Designing a minibinder for peroxiredoxin

The target is peroxiredoxin: MVSNGDTAPTFSATVGTSDHEPFELDEHLGDGPVVLAFFPGAFTPPCTNEMVALQDHREEFQDAGATLLGVSADSAFSLGAFREEYDIEFDLVSDMSREAIQAYDLEIDIEELGLYGIANRAVYVLDEDGTVVYDWVADDPTNEPEYDAVLESVES

The starting binder is: SILEEFERFFRENPEVDKEEVGLRMLRKLGLDEDEDLVRDARAKALYFGNSRAAALLFRNFYRYFYPDPEDRERAMREFLDELRQ

This is the structural model for those sequences.
């Protein structure tokens, strides 16, 4: 499991827009902290609450020089719709291949919701070198992270 | 607009087989053998209670495969008409 002090795994994915542009984590390192918010599935109530809460704090993350990224196994089509429906302005990353989800040891199933091979809820903050300086992994995927703690980690 | 007509369809037909509608779109677009997109479509059946979200999802698929707005509207209307049968 990836934890505080580790070098964060790098990965390739797709930006969650209808344009399907490639995403490379390495290209986001070196220009301030990076926040990786892994979430189980677009449009579920807990995931919607989390992404909207992060959007509500967007200016605070931006003022700290942090790049905010949501990561899930949803298709880029689904993430594009999710961004538009809830006015999310930060990037959502489609990890349909499960490269990032598996590298961070976050892959779970929520059978009662029909969600398979999805990301457990987690937040990682990476410094400019790609070192993890904050980690939180949910015990229950319906739990939300401590947003103030995430903000403190990027402001240090 | 065609987006508003899709939204109205989903709102007015909450009992439609949401998984089948998504899979039917994938077949029409030639994507029904992509296991990841099929899995995504099945999962999204849980979300068709949000009519706008569903309409946006279908529009995003069609926008990718039909860049010309007039072709896109025609293709989306054809699909919607088939759903209404």
């Amino acid at each position: 499991m990836v934890s505080n002090g580790d070098t964060a795994p790098t990965f390739s994915a797709t930006v969650g827009t209808s344009d399907h542009e490639p995403f490379e984590l390495d290209e986001h390192l070196g220009d301030g902290p990076v926040v990786l918010a892994f979430f189980p599935g677009a449009f579920t109530p807990p995931c919607t609450n989390e992404m909207v809460a992060l959007q509500d704090h967007r200016e605070e993350f931006q003022d700290a020089g942090a790049t905010l990224l949501g990561v899930s196994a949803d298709s880029a089509f689904s993430l594009g719709a999710f961004r538009e429906e809830y006015d999310i302005e930060f990037d959502l990353v489609s990890d349909m291949s499960r490269e990032a989800i598996q590298a961070y040891d976050l892959e779970i199933d929520i059978e009662e919701l029909g969600l398979y091979g999805i990301a457990n809820r987690a937040v990682y903050v990476l410094d400019e070198d790609g070192t993890v300086v904050y980690d939180w992994v949910a015990d229950d995927p319906t739990n939300e992270p401590e947003y103030d703690a995430v903000l403190e980690s990027v402001e240090s | 607009s065609i987006l508003e007509e899709f939204e109205r369809f989903f709102r007015e037909n909450p009992e439609v087989d949401k998984e089948e509608v998504g899979l039917r779109m994938l077949r029409k677009l030639g994507l029904d053998e992509d296991e990841d997109l099929v899995r995504d479509a099945r999962a999204k059946a849980l979300y068709f209670g949000n009519s706008r979200a569903a309409a946006l999802l279908f529009r995003n698929f069609y926008r990718y495969f039909y860049p010309d707005p007039e072709d896109r509207e025609r293709a989306m209307r054809e699909f919607l008409d088939e759903l209404r049968q």

Every structure and outcome here is a computed prediction, and none has been confirmed by experiment.

1. Q: The binder's Y64 rests against the target's H20 and F77. Would Y64V tighten or loosen the predicted grip? A: Loosen it, relative to the baseline, meaning the best design so far (here, the starting one). Valine keeps F77 but loses H20, probably because it is too short to span both rings.

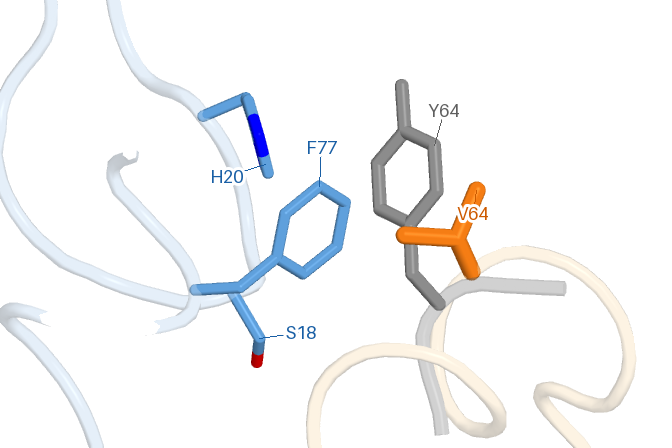
Y64V beside the target's S18, H20 and F77, with the old side chain gray, the new one orange and target residues blue. Here and below, any dashes link polar atoms that lie close in one sampled model; only those that persist from model to model count as bonds in the text.

2. Q: The binder's F61 also leans on the target's F77. Is any binding penalty predicted from F61E? A: Yes, a penalty. Glutamate still reaches F77, but a charged carboxylate is likely a poorer partner for that nonpolar ring than another ring is.

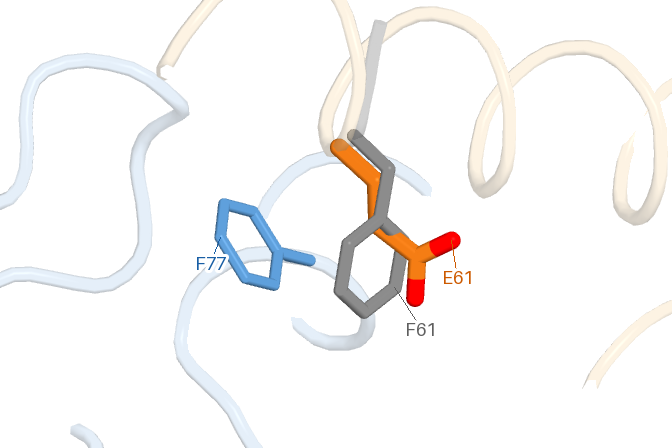
F61E with the target's F77.

3. Q: The binder's D36 touches the target's M96, and its A53 touches the target's F43. What happens to predicted affinity when D36E and A53Y are introduced together? A: It falls steeply. E36 adds a salt bridge to the target's R98, Y53 reaches the target's A81, and the binder's Y64 picks up D19, but its Y47 loses F43. The bulky tyrosine may crowd the interface, though this variant cannot separate the two mutations.

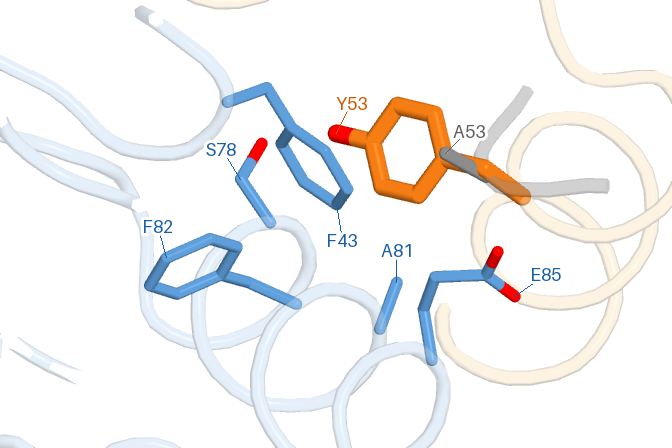
A53Y among the target's F43, S78, A81, F82 and E85.

4. Q: The binder's L37 sits against the target's F77 and M96, while its D40 hydrogen-bonds to the target's S75 and S78. Would L37W with D40Q tighten or loosen the modelled grip? A: Loosen it greatly. The variant cannot be placed on the target with confidence, so its contacts are unknown. Tryptophan may be too large, or glutamine may upset the hydrogen bonds, or both.

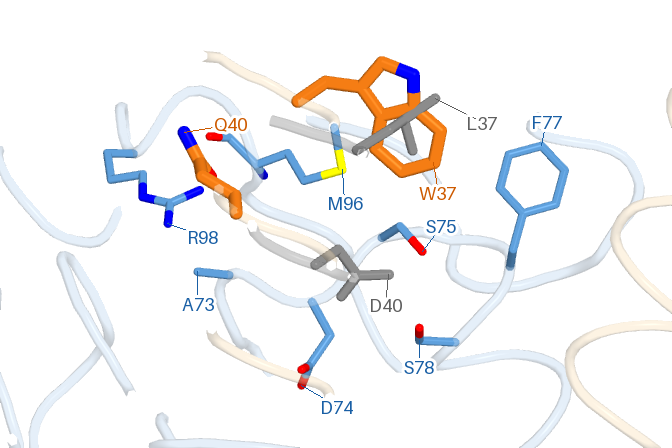
L37W and D40Q, laid onto the baseline's pose, near the target's D74, S75, F77, S78 and M96.

5. Q: Is any binding penalty expected from L37N alone, which replaces that same leucine against the target's F77 and M96? A: Yes, a heavy one. Asparagine only grazes the target's S75, F77 and M96. This patch seems to need a nonpolar side chain that fills it, which a small polar amide cannot do.

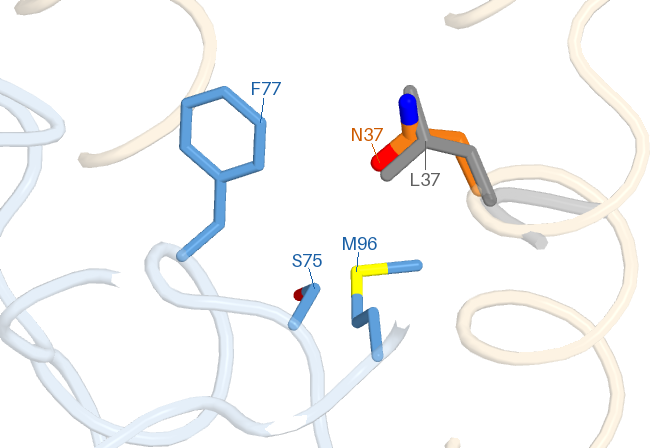
L37N with the target's S75, F77 and M96.

6. Q: What happens to predicted affinity when F61K replaces the binder's ring against the target's F77? A: It drops sharply, and no reliable bound arrangement emerges. Both charges have now fared badly at this position, which suggests that F77 favors an uncharged, aromatic neighbor.

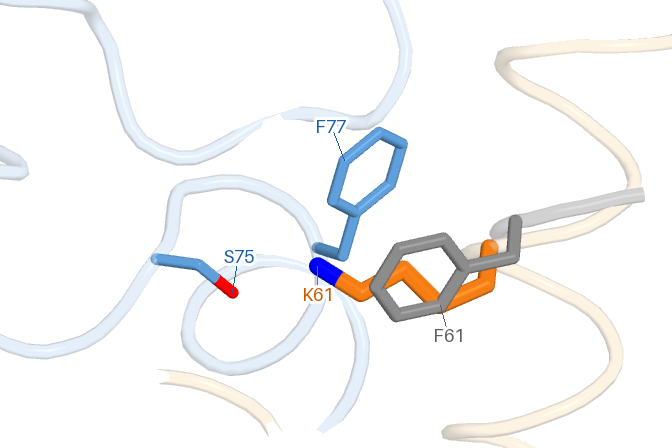
F61K, laid onto the baseline's pose, beside the target's S75 and F77.

7. Q: The binder's D40 hydrogen-bonds to the target's S75 and S78, close to the like-charged D74. Its N60 touches the target's S18 and F77 and hydrogen-bonds to the F77 backbone. Would D40E with N60L tighten or loosen the predicted grip? A: Loosen it. E40 keeps the same contacts, while L60 adds the target's G80 and A81 but gives up the hydrogen bond. The binder's K44 also stops packing on F43 and S78. Either the longer acid or the lost amide could be responsible.

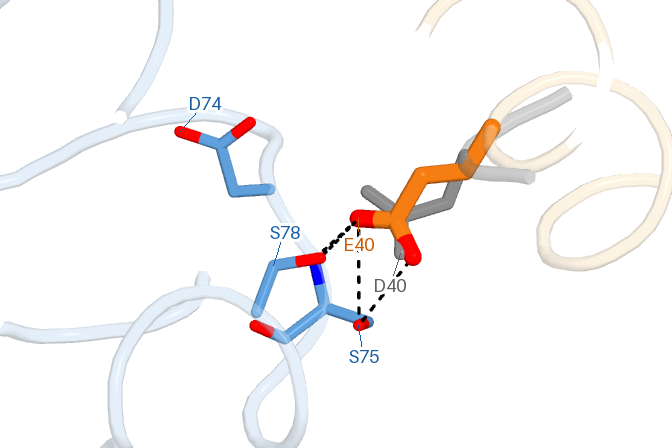
D40E with the target's D74, S75 and S78.

8. Q: The binder's D36 lies against the target's M96. Is any binding penalty predicted from D36T? A: Yes, a large one. Threonine still touches M96, so the contacts do not explain it. One possibility is that a side chain branched next to the backbone sits poorly in this helix.

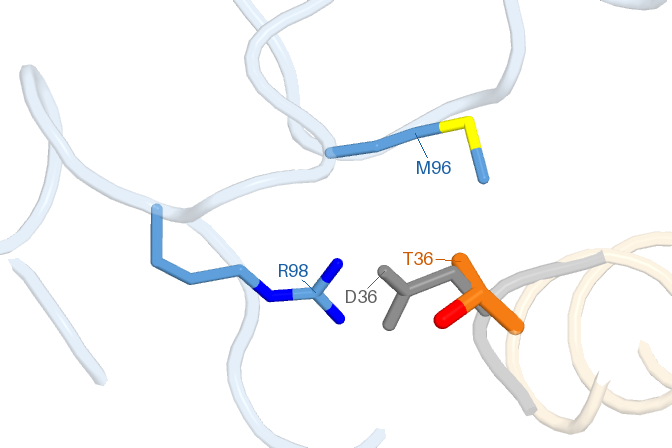
D36T near the target's M96 and R98.

9. Q: The binder's R63 hydrogen-bonds to the target's S18. What happens to predicted affinity with R63K? A: It holds about steady, and the baseline stays. Lysine touches S18 without the hydrogen bond, so that bond probably contributes little.

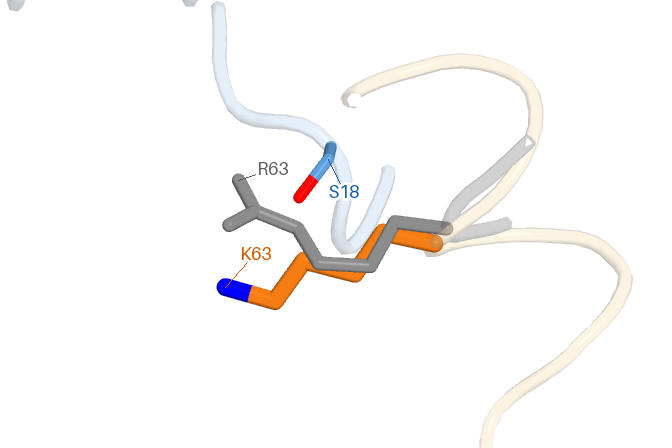
R63K with the target's S18.

10. Q: The binder's A53 faces the target's F43. Would A53V tighten or loosen the modelled grip? A: Loosen it considerably. Valine still meets F43, but the binder's Y47 loses that ring and its N60 stops packing on the target's F77. Even a little extra bulk here seems to push other residues out of place.

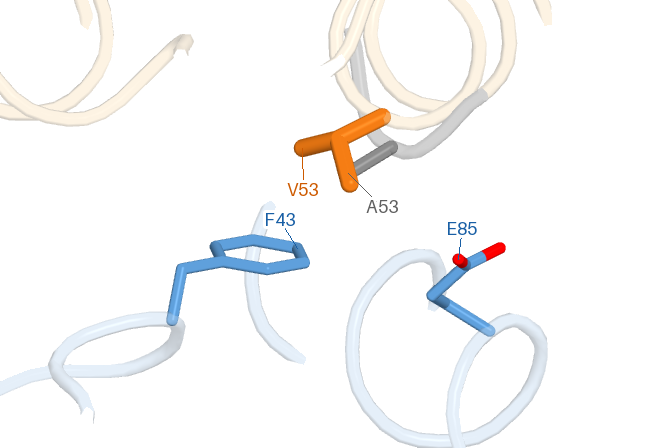
A53V with the target's F43 and E85.

11. Q: Is any binding penalty expected from F61Y, another replacement for the binder's phenylalanine against the target's F77? A: None; it's a predicted bonus, and this variant becomes the baseline. Tyrosine keeps the aromatic contact that glutamate and lysine could not supply. No new contact appears, so why the hydroxyl helps is unclear.

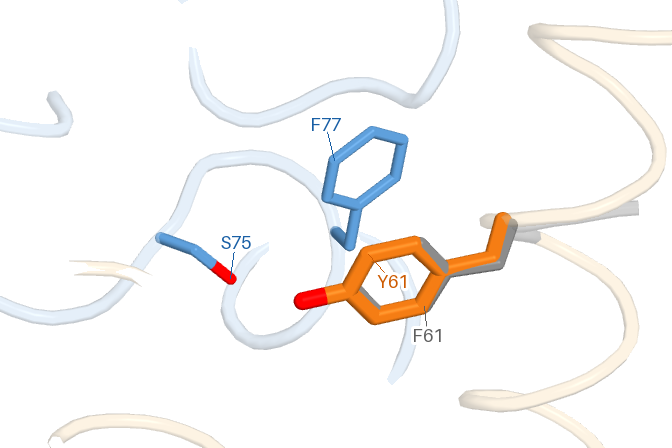
F61Y beside the target's S75 and F77.

12. Q: The binder's K44 lies against the target's F43, D74 and S78 and forms a salt bridge with D74, while its A53 touches F43. What happens to predicted affinity when K44R and A53I are introduced? A: It falls. Arginine keeps the salt bridge but no longer packs on D74, and isoleucine adds the target's E85. The binder's R52 loses a salt bridge to E84, and its N60 stops packing on F77, as it did with A53V. That echo suggests crowding at position 53, though arginine's share is unknown.

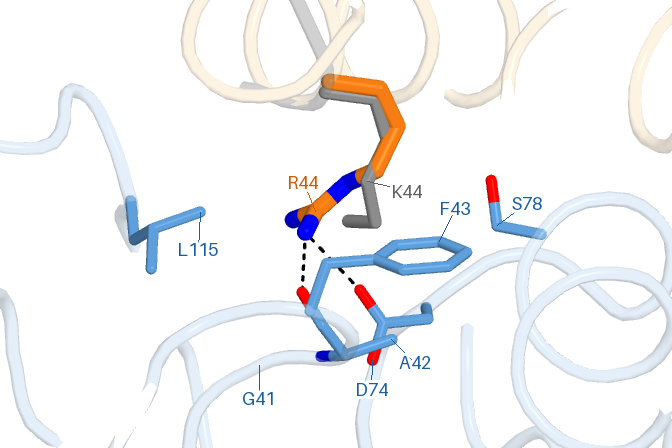
K44R among the target's A42, F43, D74, S78 and L115.

13. Q: The binder's R39 sits near the target's R98, positive beside positive. Would R39T tighten or loosen the predicted grip? A: Neither, likely, so the baseline keeps R39. Threonine makes no lasting contact with the target, and the binder's Y47 slips off F43. The repulsion may be weak to begin with, or its relief may be offset by that loss.

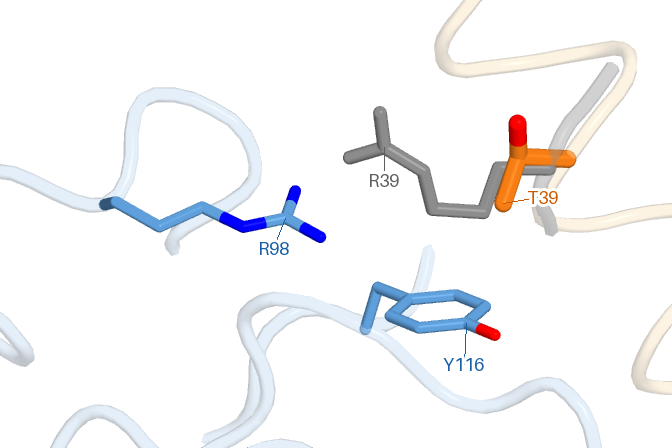
R39T near the target's R98 and Y116.

14. Q: In the current baseline, the binder's D36 touches the target's M96 and also forms a salt bridge with R98. Is any binding penalty predicted from D36M? A: None, and no bonus either, so D36 stays. Methionine keeps M96 and loses the salt bridge. Charge therefore seems dispensable here, and the earlier trouble with threonine may have come from its shape.

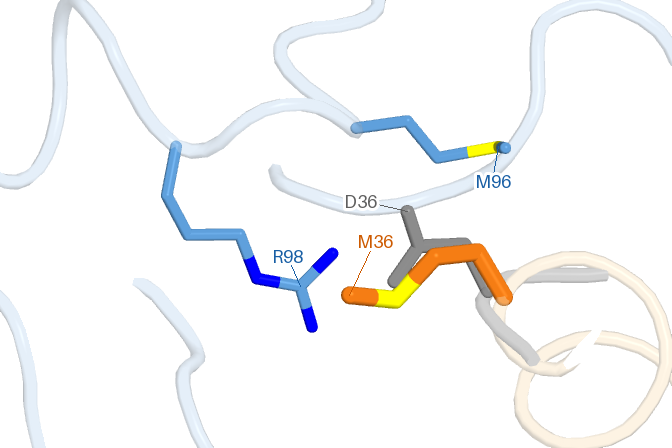
D36M with the target's M96 and R98.

15. Q: The binder's F48, in a loop, has no stable contact with the target. Its N60 touches the target's S18 and F77 and hydrogen-bonds to the F77 backbone. What happens to predicted affinity with F48I and N60Q? A: It rises, and both mutations join F61Y in the baseline. I48 reaches the target's F43. Q60 trades S18 and the backbone bond for contact with G80 and A81 and a hydrogen bond to E84, which leucine could not offer. The binder's Y47 gains a hydrogen bond to the target's L113 backbone, its A53 meets E85 and its L57 meets A81, although its R52 loses the salt bridge to E84. The whole face seems to settle more closely, but neither mutation can take the credit alone.

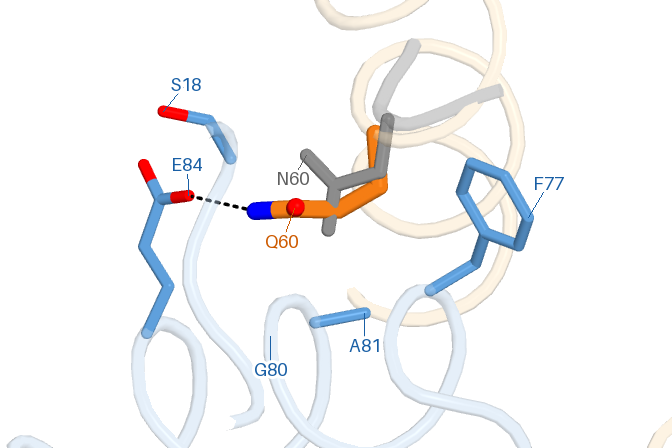
N60Q among the target's S18, F77, G80, A81 and E84.

16. Q: The binder's R52 forms a salt bridge with the target's E85. Would R52E tighten or loosen the modelled grip? A: Loosen it drastically, leaving no trustworthy placement on the target. Reversing the charge probably turns attraction into repulsion from the acidic pair E84 and E85.

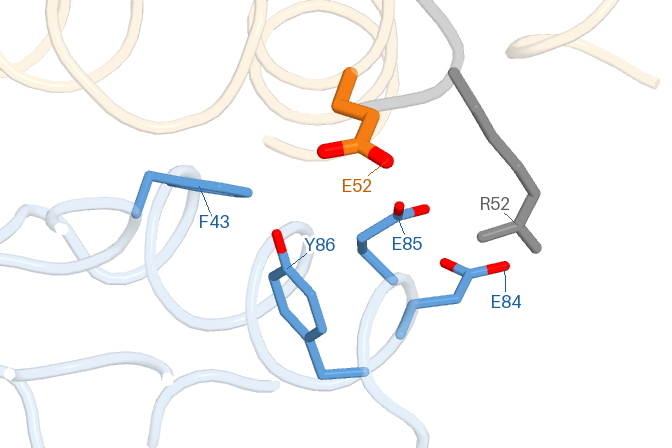
R52E, laid onto the baseline's pose, near the target's F43, E84, E85 and Y86.

17. Q: The binder's K44 now lies against the target's A42, F43, D74 and S78, with its salt bridge to D74. Is any binding penalty expected from K44Y? A: Yes, a severe one. Tyrosine keeps only F43 and S78. The binder's Y47, A53 and L57 also lose the target's F43, E85 and A81, respectively. The site appears to suit a slender, positive side chain better than a rigid, neutral ring.

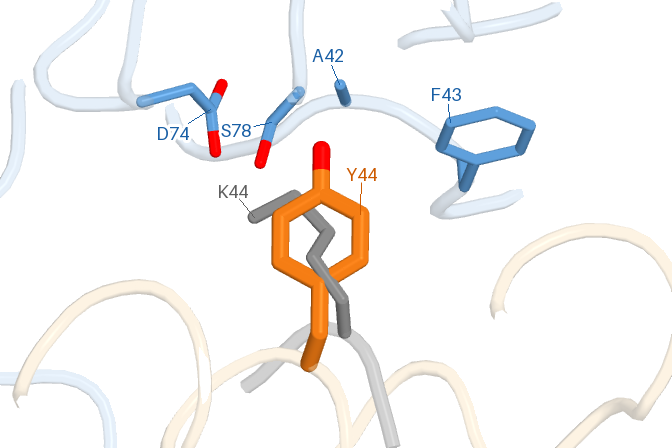
K44Y with the target's A42, F43, D74 and S78.

18. Q: The binder's A53 touches the target's F43 and E85. What happens to predicted affinity with A53G? A: It stays about level, and the baseline keeps alanine. Glycine only brushes the target's F43, A81 and E85. Since every variant with a larger residue here did worse, staying small seems to matter more than making contact.

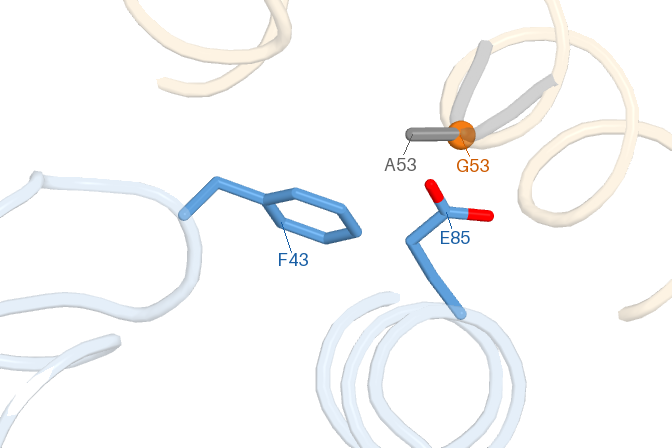
A53G with the target's F43 and E85.

The best design overall carries F48I, N60Q and F61Y, and is predicted to bind far better than the start, with a confidently modelled interface: SILEEFERFFRENPEVDKEEVGLRMLRKLGLDEDEDLVRDARAKALYIGNSRAAALLFRQYYRYFYPDPEDRERAMREFLDELRQ

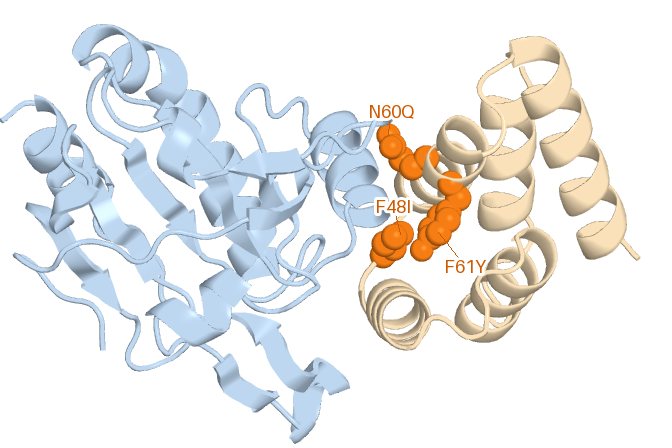
The whole final complex, with the target pale blue, the binder pale orange and the side chains that differ from the start as orange spheres.

So what does this target want from a binder? The predictions favor nonpolar cover for its F77: leucine at binder position 37, which also meets M96, and aromatic rings at 61 and 64, with tyrosine the best tried at 61. Around the target's F43, they favor alanine or glycine at binder position 53, and isoleucine at 48 in combination with a glutamine at 60 that reaches the target's E84.

They also favor positive binder residues opposite the target's acids, with K44 facing D74 and R52 facing E85. The binder's D40 is worth keeping for its hydrogen bonds to the target's S75 and S78, although it was never changed alone. Binder positions 39 and 63 look more forgiving, and 36 accepts methionine.

The changes to avoid in the binder, on these predictions, are a charge at 61, a small polar residue at 37, valine at 64, threonine at 36, tyrosine at 44, an acid at 52 and added bulk at 53.